A phenylalanine in a loop of Immunity protein 42, from the Bacteroidota/Chlorobiota group, lay at the heart of the site studied here, with tyrosines and a run of acidic residues nearby. All structures and changes in binding were computational predictions, and none was measured experimentally.

Target sequence: MGLENEVFIGDKNTFAIRYVPGFSYKDSGHYYAYCHLVLGGQIIGDEDESCFLSTWKGTLERLKDKFKHDFSSFSHPEFRNKNNEELFELIWKANQLEEDFKPEFSHLPILDNKVWAACHLSIDETTDAYQITMTNDNGAIKFLWSGWREPCPADKIDKLFSVTVDRDFIVATLEECLERIENEYLNYPKV

Starting minibinder, 65 residues: SNYELLLRQAKKVTAKGTLEQAKAKFKMIYFFIDKFKKKAPLTEKDKKDIKRINELHDEYMKRNG

Here is the predicted structure of the unmutated complex.
């Protein structure tokens, strides 16, 4: 039995946002919602914890705009001819904190301390236990993800998962989520 | 169920929350318990979950308040 008014915006078997308006609230001038990324049937993060709504909305808006207006940022010649494990490792290797010399990446600008910043998906604390990448797969987006600690389920820790999702479906899903939250957030009960 | 979620939150905050975090979390928990009671009668499982929430709240406040 699901939580009161739990919805999956999008397709939970590929790409969705879980949203639980029955538990949404405001407290001390801040808005809280239960929002979670869903990839390949997996809810990402601790489904029992609320999120700061402003962070969630801001991140989803930026992601939507990137899919609409800067799709080339999900592509690079180095991604070609790689299987999922190689591609995931490449993107994370380029961002290792160690001081190794990386001549193959030395010309790339760093944004938010990341090479290929657009290819990393981080929303808020809900995604902290996961490494999530996004790359262009013939005009769609390939999501690759692996959880490395709780709340990732123990039987899924350190395993690599994949789903490829149509770009326009992702954009439509994000637009629907943002619209629904925008129509509802002023009605969140004060705690 | 909705009360199961609230119980899991109570367990988490009493295990590793600061006093301020616990006060804020229990304020939210009791707000939603009251809201849900008005919508539907409590099952026996709901009553057990609420009783456990109350115990966690009381135990935490005795230790830390």
């Amino acid at each position: 039995m699901g939580l009161e008014n739990e919805v999956f915006i999008g397709d939970k078997n590929t790409f969705a946002i879980r949203y639980v308006p029955g538990f949404s609230y405001k407290d001390s001038g801040h808005y809280y919602a239960y929002c979670h990324l869903v990839l390949g049937g997996q809810i990402i993060g601790d489904e029992d914890e609320s999120c700061f709504l402003s962070t969630w909305k801001g991140t989803l808006e930026r992601l939507k705009d990137k899919f609409k207006h800067d799709f080339s940022s999900f592509s690079h010649p180095e991604f070609r001819n790689k299987n999922n494990e190689e591609l995931f490792e490449l993107i994370w290797k380029a961002n290792q904190l160690e001081e190794d010399f990386k001549p193959e990446f030395s010309h790339l600008p760093i944004l938010d301390n990341k090479v290929w910043a657009a290819c990393h998906l981080s929303i808020d604390e809900t995604t902290d236990a996961y490494q999530i990448t996004m790359t262009n797969d013939n005009g769609a987006i390939k999501f690759l993800w692996s959880g490395w600690r709780e709340p990732c389920p123990a039987d899924k820790i350190d395993k690599l998962f994949s789903v490829t999702v149509d770009r326009d479906f992702i954009v439509a899903t994000l637009e629907e989520c943002l619209e629904r939250i925008e129509n509802e957030y002023l009605n969140y009960p004060k705690v | 169920s909705n009360y199961e979620l609230l119980l899991r939150q109570a367990k988490k905050v009493t295990a590793k929350g600061t006093l301020e975090q616990a006060k804020a979390k229990f304020k939210m928990i009791y707000f939603f318990i009251d809201k849900f009671k008005k919508k539907a009668p409590l099952t026996e499982k709901d009553k057990k979950d609420i009783k456990r929430i109350n115990e966690l709240h009381d135990e935490y406040m005795k230790r830390n308040g």

The binder's first helix faced the target's Leu3, Phe23, Tyr34, Asp46 and Asp48, while its second spanned the target's Phe23, Tyr25 and C-terminal tail. Each variant was made from, and compared with, the best design so far, termed the baseline. All substitutions were in the binder.

Phe36Lys/Lys39Gln was predicted to strengthen binding and became the baseline. In the second helix, Lys36 still lay against the target's Phe23 but gave up phenylalanine's contact with target Glu4, and Gln39 lost lysine's salt bridge to that glutamate. The binder's first helix gained contacts with target Leu3 and Tyr34, and its Ser1 formed a backbone hydrogen bond to target Glu4. However, its Asn2 left target Phe23, and its Lys27 left target Asp27 and Val191. This mixed exchange did not clearly explain the gain.

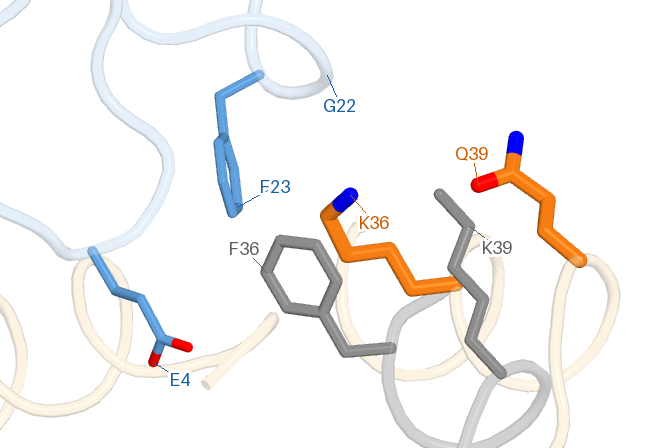
Phe36Lys/Lys39Gln near target Glu4, Gly22 and Phe23, with old side chains in gray, new ones in orange and target residues in blue. In every panel, a dashed line is a polar contact in that particular model; the text goes by what most predictions agree on, which may be fewer bonds.

Met28Val/Lys35Gln came out ahead in the prediction and was carried forward. Met28 had reached both Tyr25 and Val191 of the target, whereas valine touched only Tyr25. Gln35 merely grazed target Pro189, against which lysine had rested. The binder's Lys27 recovered its salt bridge to target Asp27 and its contact with Val191, perhaps because the shorter valine left it room.

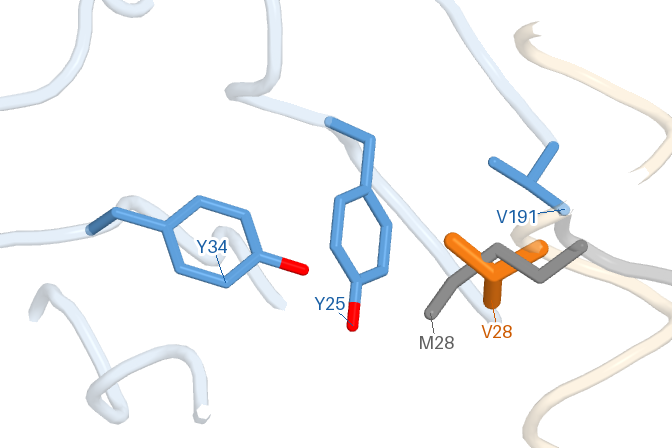
Met28Val beside target Tyr25, Tyr34 and Val191.

Val28Met/Phe32Leu was expected to hurt badly and was discarded. Methionine again reached target Val191, and the binder's Lys27 again lost its partners. Phe32 had spanned the target's Phe23, Tyr25 and Pro189, but leucine retained only Tyr25, suggesting that a smaller aliphatic group could not cover this patch of rings.

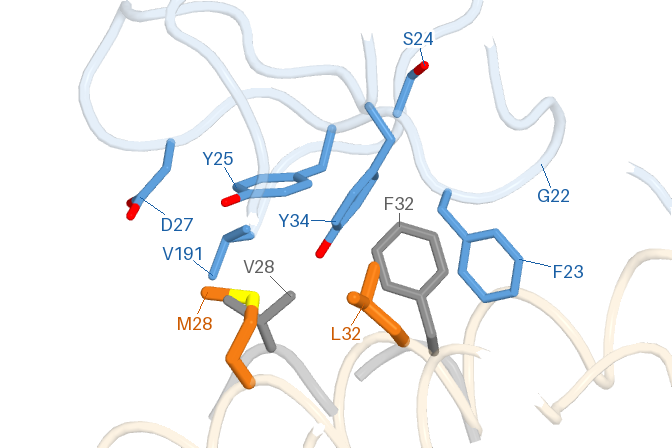
Val28Met/Phe32Leu amid target Gly22 to Tyr25, Asp27, Tyr34 and Val191.

Phe32Thr/Gln35Asn also fell far behind the baseline in the prediction. The small, polar threonine only brushed target Phe23, and the salt bridge from binder Lys27 disappeared. Since Asn35 was as marginal to the interface as glutamine had been, removal of the aromatic ring was the likelier cause.

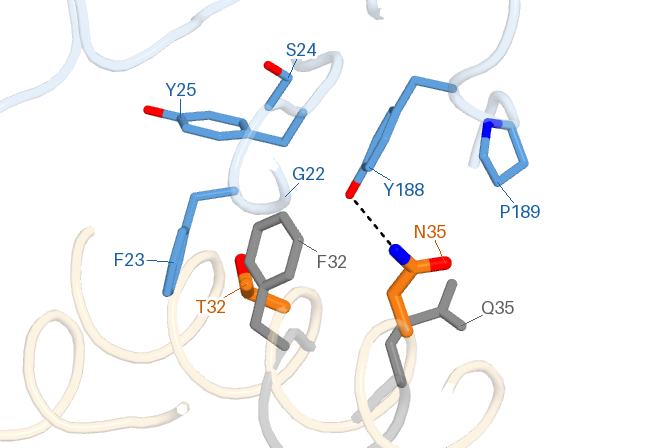
Phe32Thr/Gln35Asn with target Gly22 to Tyr25, Tyr188 and Pro189.

Glu4Gln/Gln9Ile, in the first helix, was predicted to be helpful and became the new baseline. Gln4 kept glutamate's contact with target Leu3 while removing a negative charge from a helix facing acidic residues. Ile9 traded hydrogen bonds to target Tyr34 and the Asp48 backbone for nonpolar contact with Tyr34, and the binder's Leu5 now also reached target Val20. Either reduced repulsion or better hydrophobic packing could have contributed.

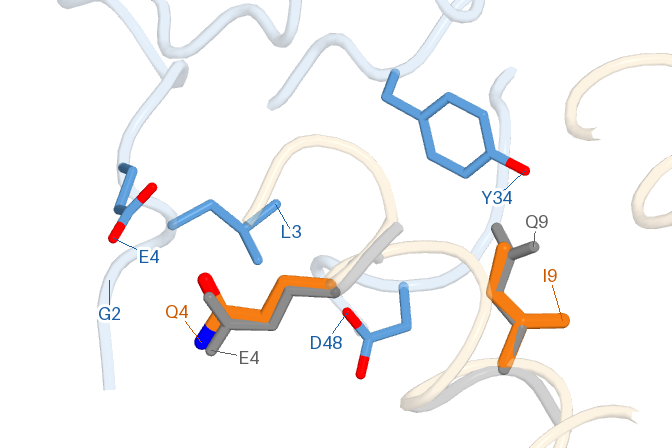
Glu4Gln/Gln9Ile near target Gly2, Leu3, Glu4, Tyr34 and Asp48.

Asn2Leu/Arg8Glu was predicted to weaken binding severely. Although close to target Arg18, the binder's Arg8 had formed salt bridges with target Glu47 and Asp48, hydrogen-bonded to the Met1 backbone and lain against Leu3. Glutamate, probably repelled by those acids, found no stable partner. The binder adopted a different pose, in which Leu2 met target Ala172, whereas Asn2 had skimmed Phe23.

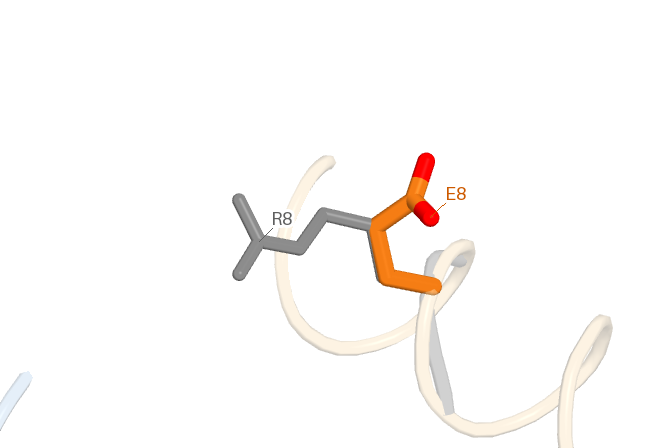
Arg8Glu with the two designs superposed and no target residue near enough to draw.

Lys25Asp/Lys27Arg came out behind in the prediction. These second-helix lysines had paired with target Glu49 and Asp27, respectively. The binder again docked differently, with Asp25 against target Trp148 and Arg149, and Arg27 scarcely reaching target Asp100. Charge reversal opposite Glu49 was a plausible cause, although the milder arginine substitution was not tested alone.

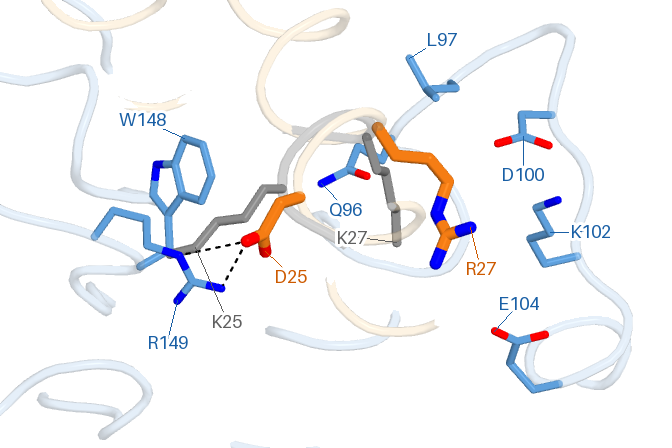
Lys25Asp/Lys27Arg in the superposed designs, with target residues including Asp100, Trp148 and Arg149.

Leu5Glu/Phe31Trp was predicted to be very harmful. Leu5 had nestled among the target's Leu3, Val20, Phe23, Tyr34 and Asp48, and Phe31 had lain along its tail, from Pro189 to Val191. The variant could not be placed reliably, so its contacts were unknown. A carboxylate would probably be costly in that largely nonpolar pocket, and tryptophan may have fitted the tail poorly.

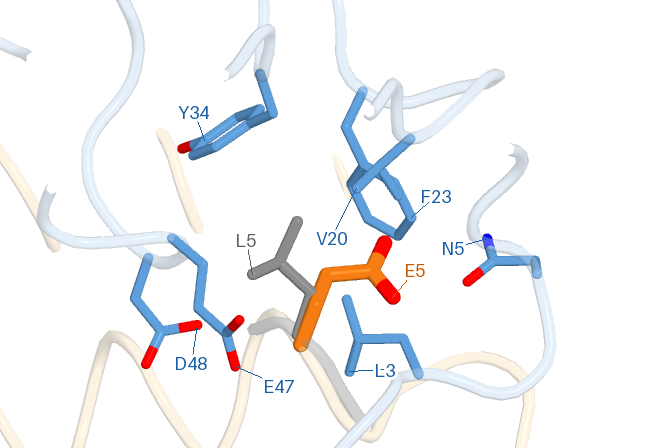
Leu5Glu superposed on the baseline, with target residues including Leu3, Val20, Phe23 and Tyr34.

Leu6Phe/Phe31Tyr was expected to hurt substantially. Phe6 touched target Phe23 as leucine had, while Tyr31 kept target Pro189 and Val191 but lost Lys190. The binder's Gln4, Leu5 and Arg8 lost their respective contacts with target Leu3, Val20 and Met1, suggesting that added bulk at one or both positions had nudged the first helix.

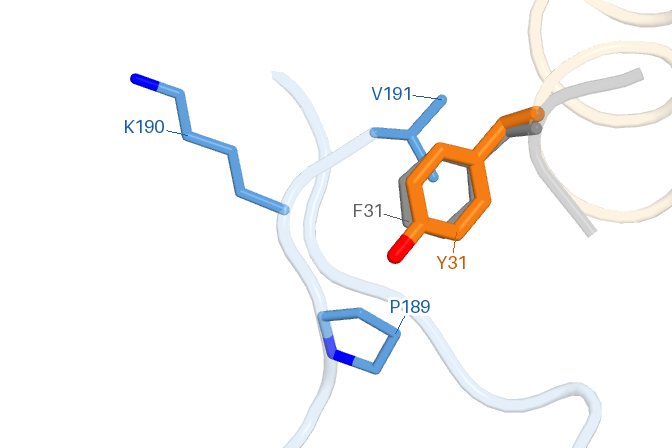
Phe31Tyr against target Pro189, Lys190 and Val191.

With Gln4Ile/Lys36Arg, binding was predicted to weaken. Isoleucine preserved the contact with target Leu3, and arginine, like the baseline's lysine, lay on target Phe23 and hydrogen-bonded to the Gly22 backbone. The contacts therefore offered no explanation.

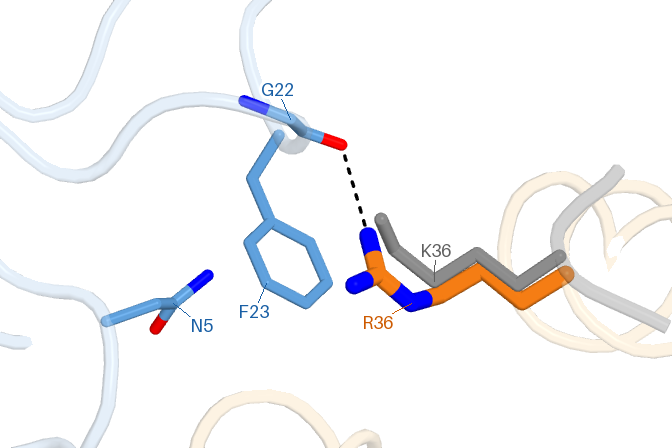
Lys36Arg near target Asn5, Gly22 and Phe23.

Leu5Phe/Arg8Thr was predicted to be harmful. Phenylalanine retained most of leucine's pocket but missed target Val20, and the short, neutral threonine lost arginine's salt bridges, only grazing target Asp48. The binder's Gln4 and Ile9 also lost their contacts, while its Lys36 exchanged the hydrogen bond to target Gly22 for a salt bridge with target Glu4, which apparently did not compensate.

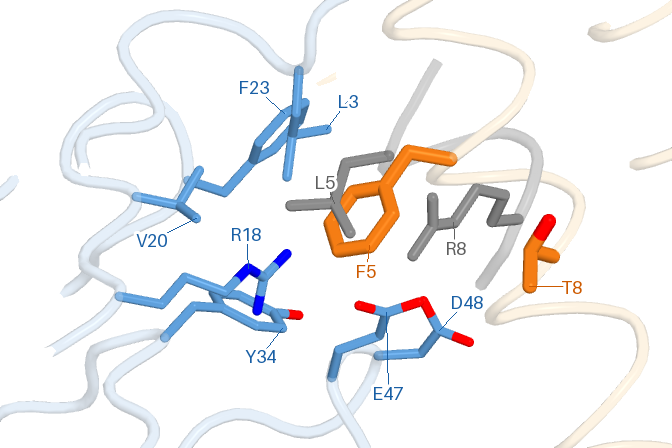
Leu5Phe/Arg8Thr with target residues including Leu3, Val20, Phe23, Glu47 and Asp48.

Lys27Ile/Lys36Asp came out far behind in the prediction, and no trustworthy binding mode emerged. Isoleucine could not have replaced lysine's salt bridge to target Asp27. Aspartate lacked both the long aliphatic stem that had covered target Phe23 and a side-chain donor for the Gly22 backbone. Either loss might have been responsible.

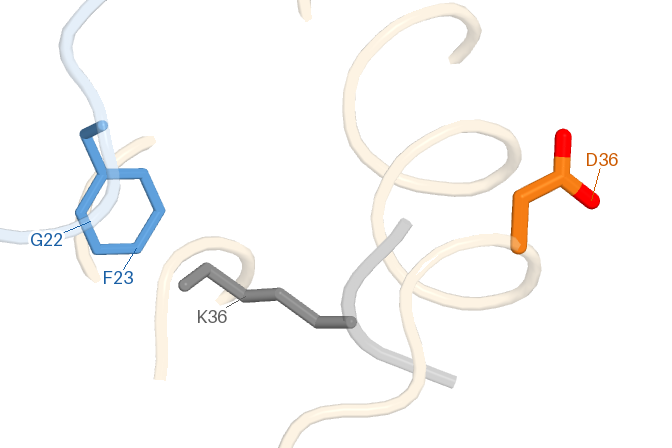
Lys36Asp superposed on the baseline, beside target Gly22 and Phe23.

Ile9Gln/Val28Met, which restored two starting residues, was expected to hurt. Gln9 regained its hydrogen bonds to target Tyr34 and Asp48, but the binder's Leu5 lost target Val20. Met28 once more reached target Val191 as binder Lys27 lost its contacts. This mirrored the earlier gains, although it did not separate the two substitutions.

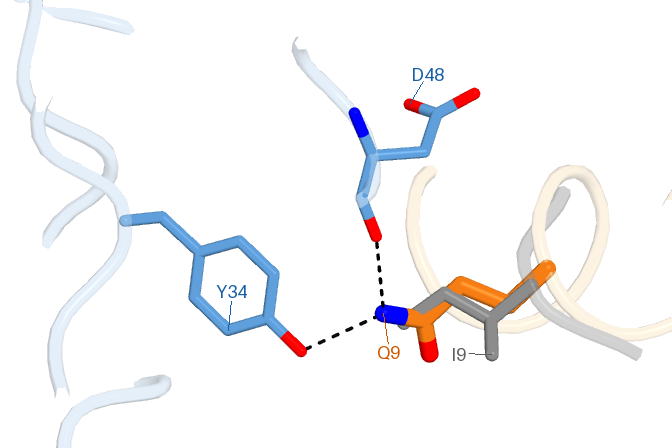
Ile9Gln beside target Tyr34 and Asp48.

For Lys16Leu/Lys25Met, a large loss of binding was predicted, and the binder's placement was uncertain. Lys16, in the first helix, had only skirted target Glu150, whereas Lys25 had formed a salt bridge with target Glu49. Both substitutions removed positive charge facing acidic residues, which may have reduced electrostatic attraction.

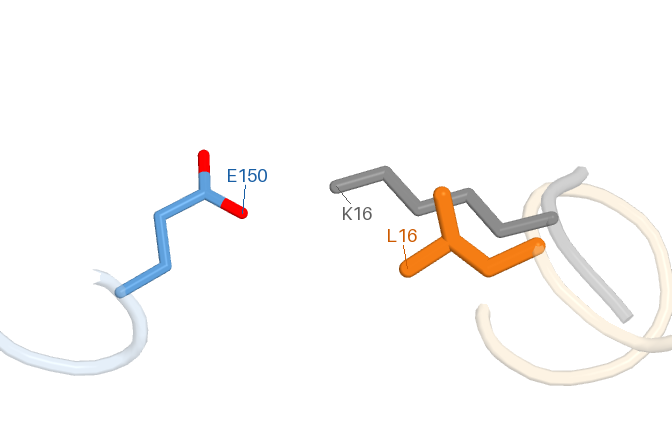
Lys16Leu superposed on the baseline, near target Glu150.

Ser1Pro/Leu5Met was predicted to weaken binding greatly. At the binder's N-terminus, proline lost serine's backbone hydrogen bond to target Glu4, although the binder's Asn2 now touched that residue. Methionine kept target Phe23 and Tyr34 but not Leu3, Val20 or Asp48, suggesting that an unbranched chain filled the pocket less well. The binder's Gln4 also left target Leu3, and its Arg8 and Lys36 lost their hydrogen bonds to the target backbone.

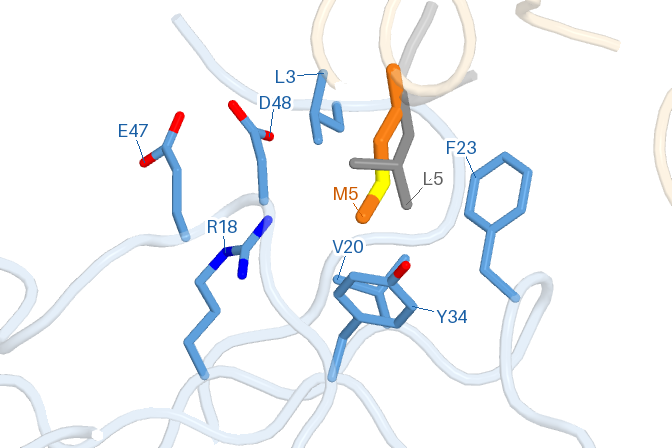
Leu5Met with target residues including Leu3, Val20, Phe23, Tyr34 and Asp48.

The best design overall carried Glu4Gln/Gln9Ile/Met28Val/Lys35Gln/Phe36Lys/Lys39Gln. It came out far ahead of the starting design in the prediction, with a confidently modelled interface.

Final sequence: SNYQLLLRIAKKVTAKGTLEQAKAKFKVIYFFIDQKKKQAPLTEKDKKDIKRINELHDEYMKRNG

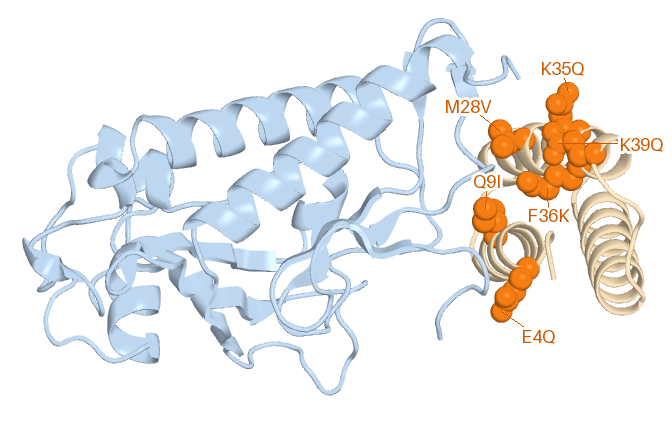
The final complex, with the target in pale blue, the binder in pale orange and side chains differing from the start as orange spheres.

Because substitutions came in pairs, preferences at single positions remained inferences. The predictions favored a hydrophobic center around the target's Phe23 and tyrosines, built from a branched Leu5 in the pocket by target Val20, Leu6 on Phe23, Ile9 on Tyr34, a compact Val28 on Tyr25 and an aromatic Phe32 bridging Phe23, Tyr25 and Pro189. At the edges, they favored Phe31 along the target's tail, Lys36 by target Gly22 and Phe23, and Ser1 and a neutral Gln4 near the target's N-terminus. Positive charges completed the interface, with binder Arg8 facing target Glu47 and Asp48, Lys12 (never varied) facing Asp46 and Asp48, Lys25 facing Glu49 and Lys27 facing Asp27. The predictions argued against neutralizing or reversing the charges tested, introducing acids at binder positions 5 or 36, replacing Leu5, shrinking Phe32, or enlarging the side chains at 6, 28 and 31.